The target is a DUF5618 family protein from Bacteroidota. Its binding site is mostly helical, with aromatic and aliphatic side chains lying among charged ones, and takes in some neighbouring loops. The binder is a nanobody.

Target sequence: MKVTKENLADSSLDEAERYLANAREILQTKAGNGVPGYYADAKYVKMACNTAWNGVLVALDSKIPLPSRGNRKTVDFYKQYLTTKSRKVLNDFISAYNYLHLFSGYDGDVNRKTAQTGLELAESILDWCRRN

Starting nanobody: EVQLVESGGGLVQPGGSLRLSCAASGRTSSINYMAWYRQAPGKGRELVAGILSDGLINYADSVKGRFTISRDNAKNTLYLQMNSLRPEDTAVYYCAALDVYSDINVQGPGDGDFYWGQGTLVTVSS

Structure prediction before any mutation:
Amino acid sequence: MKVTKENLADSSLDEAERYLANAREILQTKAGNGVPGYYADAKYVKMACNTAWNGVLVALDSKIPLPSRGNRKTVDFYKQYLTTKSRKVLNDFISAYNYLHLFSGYDGDVNRKTAQTGLELAESILDWCRRN
Amino acid sequence: EVQLVESGGGLVQPGGSLRLSCAASGRTSSINYMAWYRQAPGKGRELVAGILSDGLINYADSVKGRFTISRDNAKNTLYLQMNSLRPEDTAVYYCAALDVYSDINVQGPGDGDFYWGQGTLVTVSS
């Protein structure tokens, strides 16, 4: 099979979707059931939601030119690119960072709605990446 | 370039109440998240409560129903109302803020990505 630029981009987006699927599987099979509306085990919530966040980054990196040598990928780097493309996807990215990487990923929030909101935002960003 | 100044700590009896305040100054317009963390002797620092700029609030399970976090955006001040205090709540309480719109690493926040206050001691004892 010949590898094309479109095939490489689709492969990256397929990998990003695999990260989201893996995150959902960890939540469903390992995070456990706390009181109604909550997971039991923050360790697996953190793992799952950081996995999903990495999926968002994989998807965006397939569209955004990487910074020059020595420069860092920062929130401002992604924000500058997304600002020129779509206010909605910019807001989704900022919200996904907050819900997946900060609340669930760093703080270990076991509220199911927090993780679910983050995953829905991640899916929206991946859908945008496939259309654009 | 963000400074955080805590106040309101002190000695209180079990079952009592305290209200902590954290005044933020400097480049506060890009702060996305403010939170209270605490560190008891011999333990690691742990989240108590956090609040996002959109109003979403996250509490540690150990304080749910007893503590209330709030933020006055006009004054850039974070509050923690602590009710039904227990000896286990004894700790140094730290105010923290995260600016996610500046040049911080997107790979995720570590402790060094936060601005931290100096801490205020809360002692719950008879």
């Amino acid at each position: 099979m010949k590898v094309t630029k479109e095939n490489l981009a689709d492969s990256s987006l397929d990998e990003a979707e695999r990260y989201l699927a893996n995150a959902r599987e960890i939540l469903q099979t390992k995070a456990g059931n706390g009181v109604p509306g909550y997971y039991a085990d923050a360790k697996y919530v953190k793992m799952a939601c950081n996995t999903a966040w990495n999926g968002v980054l994989v998807a965006l990196d397939s569209k955004i030119p990487l910074p020059s040598r020595g420069n860092r990928k920062t929130v401002d780097f992604y924000k500058q690119y997304l600002t020129t493309k779509s206010r909605k996807v910019l807001n989704d990215f900022i919200s996904a960072y907050n819900y997946l990487h900060l609340f669930s990923g760093y703080d270990g929030d076991v509220n199911r709605k927090t993780a679910q909101t983050g995953l829905e935002l991640a899916e929206s960003i991946l859908d945008w990446c496939r259309r654009n | 370039e963000v400074q955080l100044v805590e106040s309101g700590g002190g000695l209180v009896q079990p079952g009592g109440s305290l209200r902590l305040s954290c005044a933020a100054s400097g480049r506060t317009s890009s702060i996305n998240y403010m939170a209270w963390y605490r560190q008891a002797p011999g333990k690691g620092r742990e989240l108590v409560a956090g609040i996002l700029s959109d109003g979403l609030i996250n509490y540690a399970d150990s304080v749910k129903g007893r503590f209330t976090i709030s933020r006055d955006n006009a004054k850039n001040t974070l509050y923690l109302q602590m009710n039904s205090l227990r000896p286990e709540d004894t700790a140094v309480y730290y105010c923290a803020a995260l600016d996610v719109y500046s040049d911080i690493n997107v790979q995720g926040p570590g402790d060094g990505d936060f601005y931290w206050g100096q801490g205020t001691l809360v002692t719950v004892s008879s």

Residues are numbered sequentially along each chain, not by an antibody scheme. All structures and binding changes here are computed predictions, not measurements.

At the start, the nanobody's CDR1 and CDR2 loops gather around target Phe103, its framework meets target Asp107, and CDR3 reaches target Val75, His101 and Tyr106. Each mutant is made from, and compared with, the baseline: the best nanobody so far.

## Mutant 1

Q: Binder Phe114, in CDR3, rests against target Tyr106. What happens with asparagine in place of Phe114?

A: Predicted binding is reduced, so phenylalanine stays. The mutant cannot be placed reliably on the target, but a small polar amide is probably a poor substitute for contact between two rings.

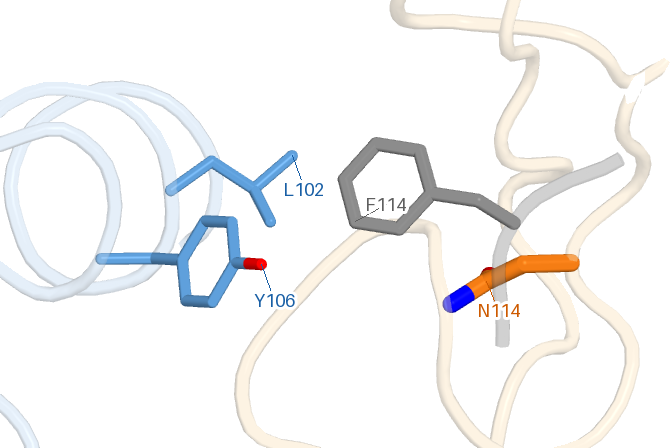
Asparagine (orange) in place of binder Phe114 (gray), with target Leu102 and Tyr106 in blue. Each close-up shows one of several predicted models, with close polar atoms joined by dashes; the description keeps to bonds found in a majority of the models.

## Mutant 2

Q: Binder Val106, in CDR3, only grazes target Leu57 and His101. What does aspartate in place of Val106 do?

A: It is expected to hurt, and the baseline stands. The new contacts are uncertain, though bringing a charge close to a leucine may carry a cost in lost hydration.

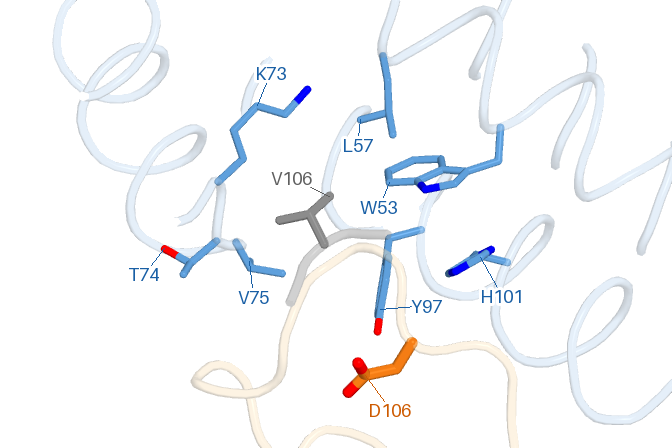
Aspartate in place of binder Val106, overlaid on the earlier pose, with target Trp53, Leu57, Val75 and His101.

## Mutant 3

Q: Binder Ile104, in CDR3, lies against target Val75. How does leucine in place of Ile104 fare?

A: Predicted binding is essentially unchanged, and isoleucine stays. No dependable structure emerges, but the two side chains share their size and hydrophobicity, which may explain the tie.

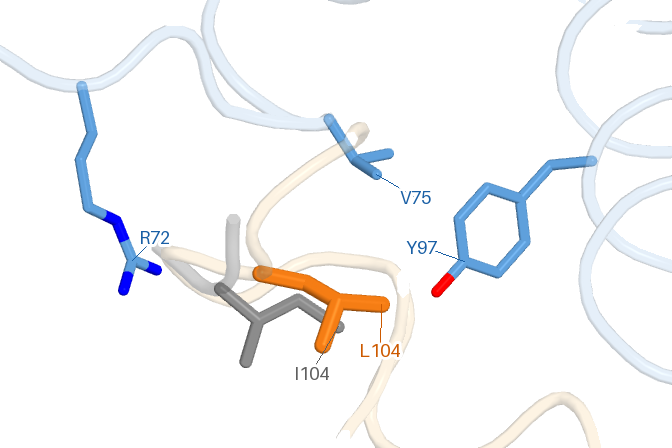
Leucine in place of binder Ile104, with target Arg72, Val75 and Tyr97.

## Mutant 4

Q: Binder Val100, in CDR3, makes faint contact with target Val75. What follows from leucine in place of Val100?

A: Predicted binding is greatly improved, and this becomes the baseline. The leucine meets target Tyr97 and Leu102, suggesting that its extra length reaches a hydrophobic patch that valine misses. Next door, binder Tyr101 gains contact with target Val75, including a hydrogen bond between backbones, although binder Tyr33 loses touch with target Phe103.

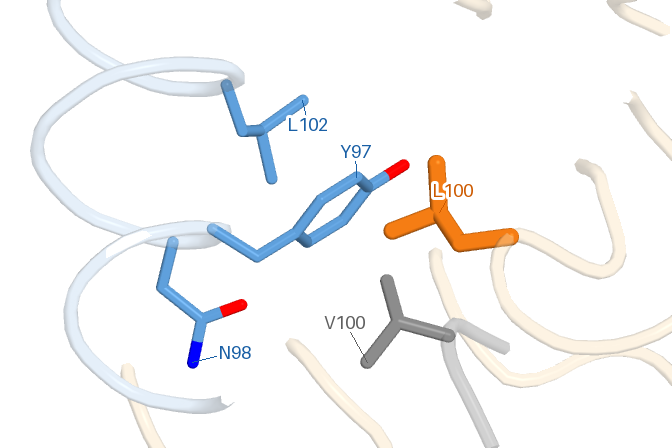
Leucine in place of binder Val100, with target Tyr97, Asn98 and Leu102.

## Mutant 5

Q: In this baseline, binder Pro109 of CDR3 sits against target Tyr106. What about leucine in place of Pro109?

A: Predicted binding is stronger, and the mutation is carried forward. Leucine spans target His101, Leu102 and Tyr106, probably filling this surface better than the compact proline ring. Elsewhere, binder Asn58 gains a hydrogen bond to target Asp109, while the backbone of binder Gly108 loses one to target His101.

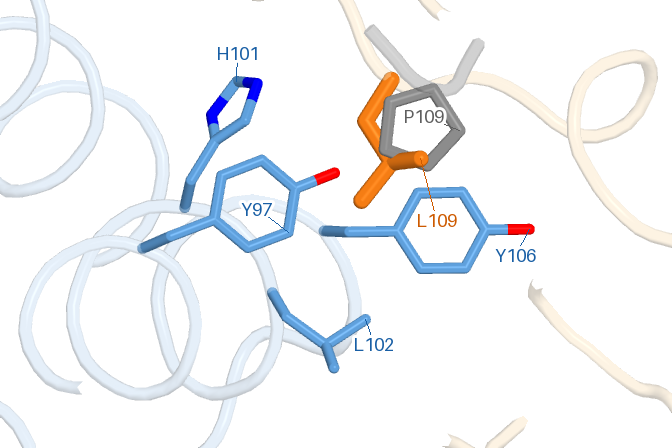
Leucine in place of binder Pro109, with target Tyr97, His101, Leu102 and Tyr106.

## Mutant 6

Q: Binder Asn58, in CDR2, touches target Phe103 and hydrogen-bonds to target Asp109. What is the effect of glycine in place of Asn58?

A: The mutant is a poorer predicted binder and is set aside. Glycine hardly reaches target Phe103, and the hydrogen bond is gone. New bonds form elsewhere, to target Asn98 and Tyr99, but apparently do not repay the missing side chain.

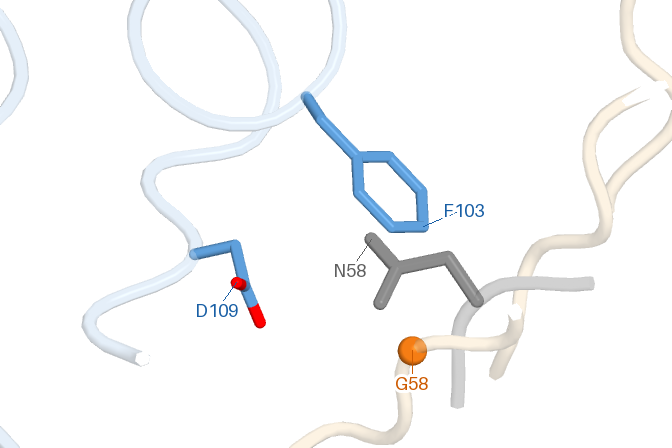
Glycine in place of binder Asn58, with target Phe103 and Asp109.

## Mutant 7

Q: Binder Leu52, in CDR2, contacts target Asn98 and Phe103, while binder Tyr101, in CDR3, leans on and hydrogen-bonds to target Lys79. What comes of tyrosine in place of Leu52 together with glutamate in place of Tyr101?

A: Predicted binding is much weaker, and neither is kept. Tyrosine might crowd target Phe103, but with two mutations and no trustworthy structure, the cause remains open.

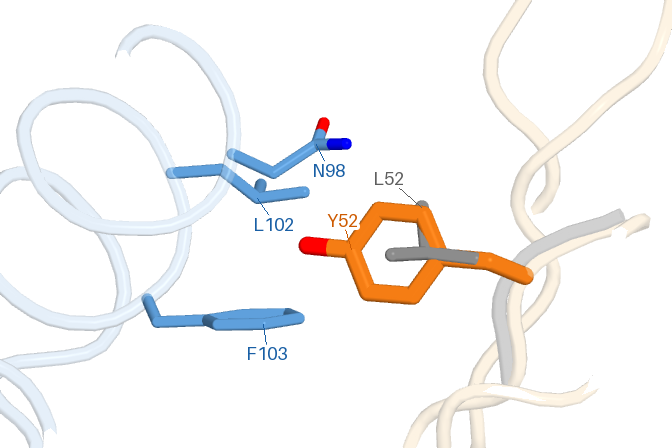
Tyrosine in place of binder Leu52, overlaid on the earlier pose, with target Asn98, Leu102 and Phe103.

## Mutant 8

Q: In CDR3, binder Ile104 shares a backbone hydrogen bond with target Val75, and binder Asn105 brushes target Arg72 and Lys73. How do tyrosine in place of Ile104 and tryptophan in place of Asn105 fare?

A: The pair is predicted to destabilize the complex greatly and is dropped. Tryptophan lies against target Arg72, but tyrosine only skims target residues 72 to 74 and lacks the backbone bond. Two bulky rings may keep the chains from pairing closely.

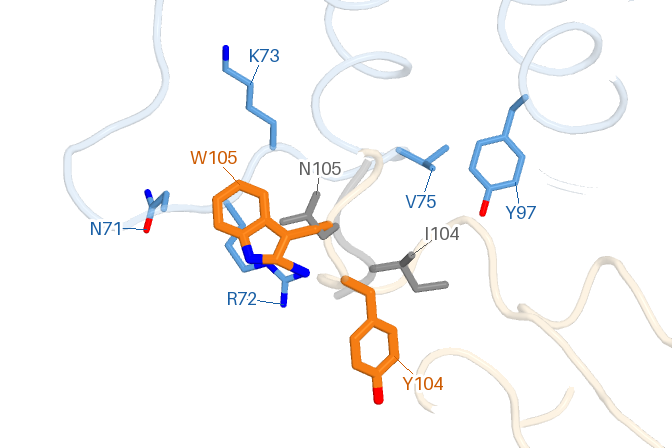
Tyrosine and tryptophan in place of binder Ile104 and Asn105, with target Arg72, Lys73 and Val75.

## Mutant 9

Q: In CDR3, binder Asp103 forms a salt bridge and a backbone hydrogen bond with target Arg72, and binder Leu109 covers target His101, Leu102 and Tyr106. What happens with glutamine in place of Asp103 and asparagine in place of Leu109?

A: Predicted binding is sharply reduced, so the baseline holds. The bound arrangement is uncertain. Losing the charge, the hydrophobic side chain or both could be responsible.

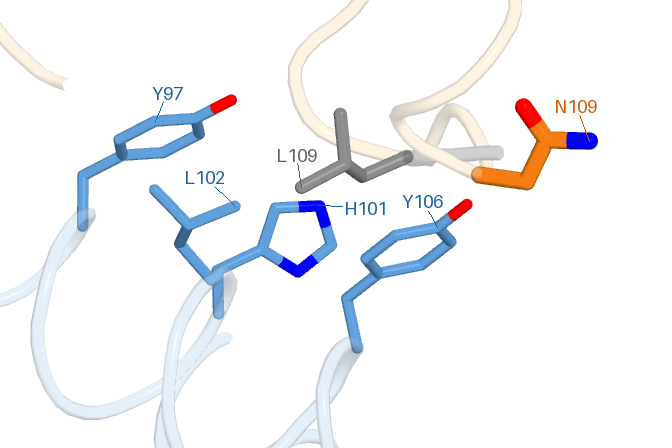
Asparagine in place of binder Leu109, with target Tyr97, His101, Leu102 and Tyr106.

## Mutant 10

Q: Binder Tyr101 touches and hydrogen-bonds to target Lys79, while binder Gly108, also in CDR3, scarcely meets target His101. What about aspartate in place of Tyr101 with arginine in place of Gly108?

A: This is a better predicted binder, and both mutations join the baseline. Aspartate forms a salt bridge with target Lys79, despite the like charge of target Asp76 nearby, while arginine makes only slight contact with target His101. The salt bridge may contribute, but neither mutation is tested alone, and the pair in mutant 7 also has an acid here.

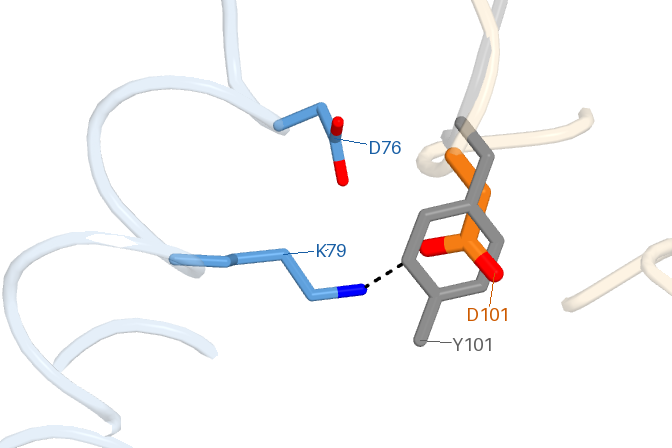
Aspartate in place of binder Tyr101, with target Asp76 and Lys79.

## Mutant 11

Q: Binder Tyr33, in CDR1, contacts target Leu102 and Phe103 and hydrogen-bonds to target Asp107. Binder Asn105 skims target residues 72 to 75. What do valine in place of Tyr33 and glutamine in place of Asn105 do?

A: They leave predicted binding about unchanged, and neither is adopted. Valine retains only target Leu102, while glutamine settles against target Arg72. Several hydrogen bonds disappear, so the contacts do not readily explain the tie.

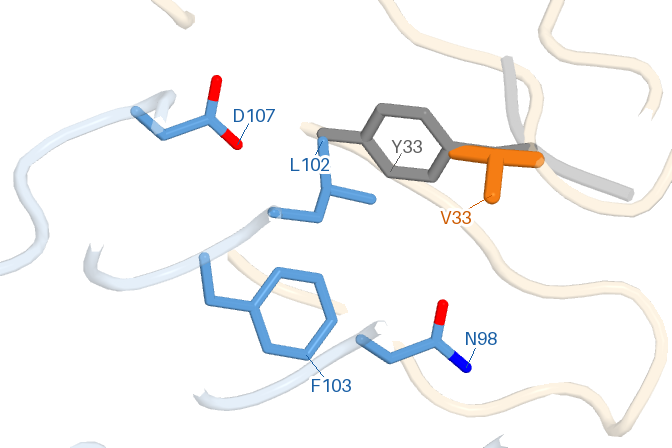
Valine in place of binder Tyr33, with target Asn98, Leu102, Phe103 and Asp107.

## Mutant 12

Q: Given binder Asn105's light contact with target residues 72 to 75, what does glutamine in place of Asn105 do alone?

A: Again predicted binding is effectively unchanged, and asparagine stays. Glutamine merely brushes target Lys73, Thr74 and Val75, so either amide probably contributes little. This also suggests that the valine in mutant 11 is tolerated.

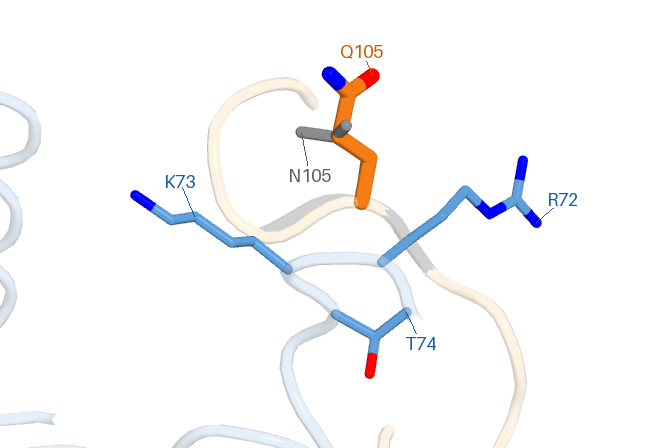
Glutamine in place of binder Asn105, with target Arg72, Lys73 and Thr74.

## Mutant 13

Q: Binder Ile104 both rests on target Val75 and bonds to its backbone. What results from histidine in place of Ile104?

A: Predicted binding is weaker, so isoleucine remains. Histidine sits loosely by target Arg72, Thr74 and Val75. The backbone bond is lost, as is another between binder Val106 and target Lys73. Since leucine is tolerated earlier, this spot seems to suit an aliphatic chain better than a polar ring.

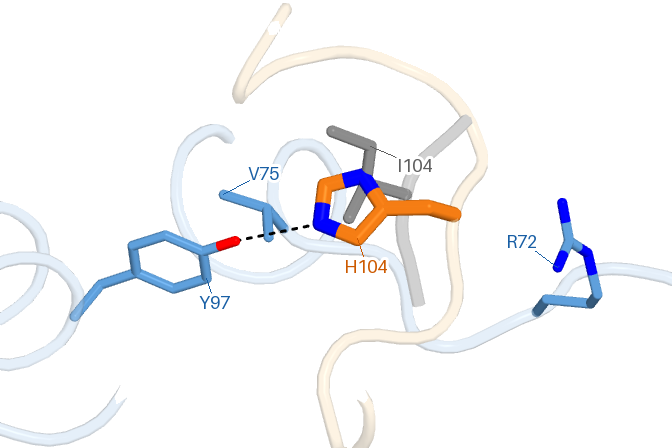
Histidine in place of binder Ile104, with target Arg72, Val75 and Tyr97.

## Mutant 14

Q: Binder Val106 now nestles among target Leu57, Lys73, Val75, Tyr78 and Phe93, its backbone bonded to target Trp53 and Lys73. How does threonine in place of Val106 fare?

A: It is predicted to destabilize the complex and is not kept. Threonine adds hydrogen bonds to the target backbone at residues 73 to 75 but loses target Phe93, and some bonds elsewhere vanish. As with aspartate, burying a polar group here probably costs more than it returns.

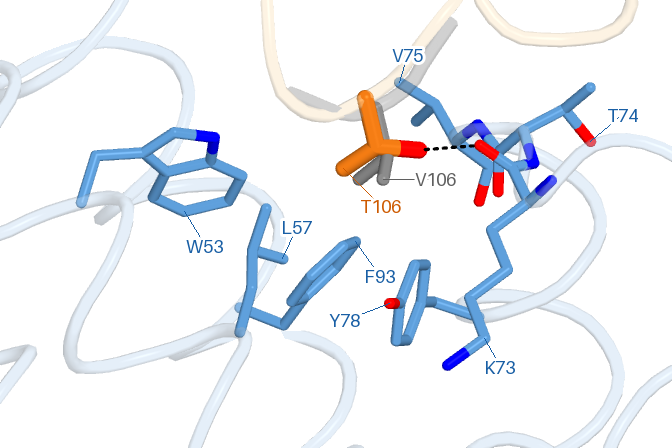
Threonine in place of binder Val106, with target Trp53, Leu57, Lys73, Val75, Tyr78 and Phe93.

## Mutant 15

Q: Binder Leu98, in CDR3, has only marginal contact with target Tyr97 and Leu102. What happens with valine in place of Leu98?

A: Predicted binding is reduced, and leucine stays. Valine makes no lasting contact with the target, and other binder residues lose contacts with target Tyr38, Asp107 and Asp109. Leucine may act indirectly, by supporting the shape of the binding surface.

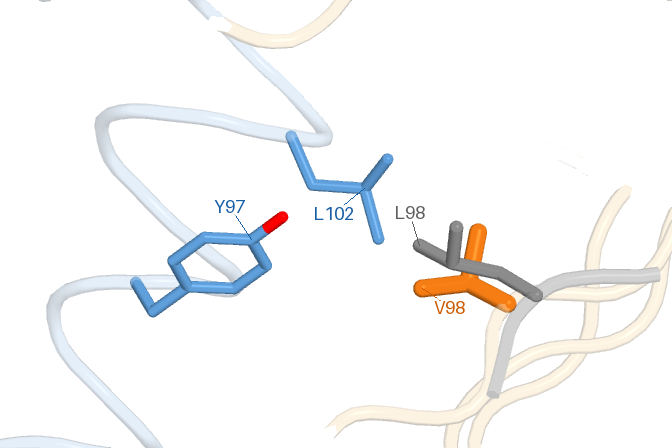
Valine in place of binder Leu98, with target Tyr97 and Leu102.

## Mutant 16

Q: Binder Leu109 lies across target His101, Leu102 and Tyr106. What is the effect of tyrosine in place of Leu109?

A: It is expected to hurt badly, and the baseline stands. Tyrosine keeps target His101 and reaches target Asn50, but leaves target Leu102 and Tyr106. The ring is probably too large for the space leucine fills.

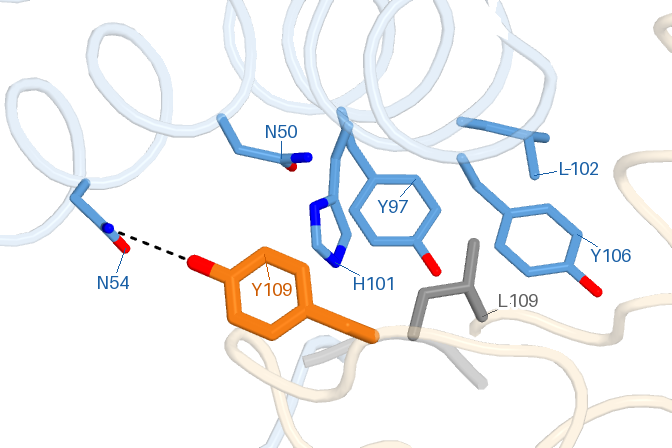
Tyrosine in place of binder Leu109, with target Asn50, His101, Leu102 and Tyr106.

## The overall best

Mutant 10 is the best design and a far better predicted binder than the start. It carries leucine in place of Val100, aspartate in place of Tyr101, arginine in place of Gly108 and leucine in place of Pro109, and its interface is predicted with confidence.

Final nanobody: EVQLVESGGGLVQPGGSLRLSCAASGRTSSINYMAWYRQAPGKGRELVAGILSDGLINYADSVKGRFTISRDNAKNTLYLQMNSLRPEDTAVYYCAALDLDSDINVQRLGDGDFYWGQGTLVTVSS

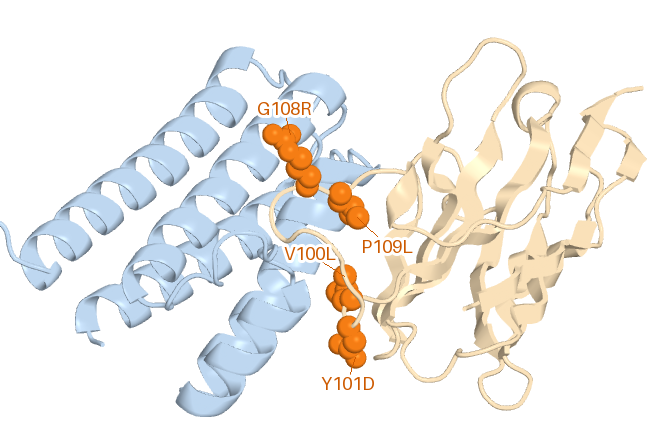
The final complex, with the target pale blue, the binder pale orange and side chains that differ from the start as orange spheres.

## What this target wants

The predictions favor aliphatic side chains of well-matched size in CDR3. Binder Leu100 reaches target Tyr97, binder Leu109 covers target His101, Leu102 and Tyr106, and binder Val106 fills the pocket around target Leu57, Tyr78 and Phe93. Binder Ile104 and Val106 also pair their backbones with target Val75 and Lys73.

Around this core, they favor keeping binder Phe114 against target Tyr106, binder Asn58 by target Phe103 and Asp109, and binder Leu98 despite its slight contact. Binder Asp101, facing target Lys79, and binder Arg108 are supported only as a pair. Binder Leu52 and Leu56 cover target Phe103 and binder Tyr37 bonds to target Asp107, though none is tested alone. Binder positions 33 and 105 appear to allow some change.

The predictions argue against polar groups at binder position 106, aromatic rings at 104 or 109, and the smaller side chains tried at 58, 98 and 114. Extra hydrogen bonds in the hydrophobic pocket are not expected to make up for a close nonpolar fit.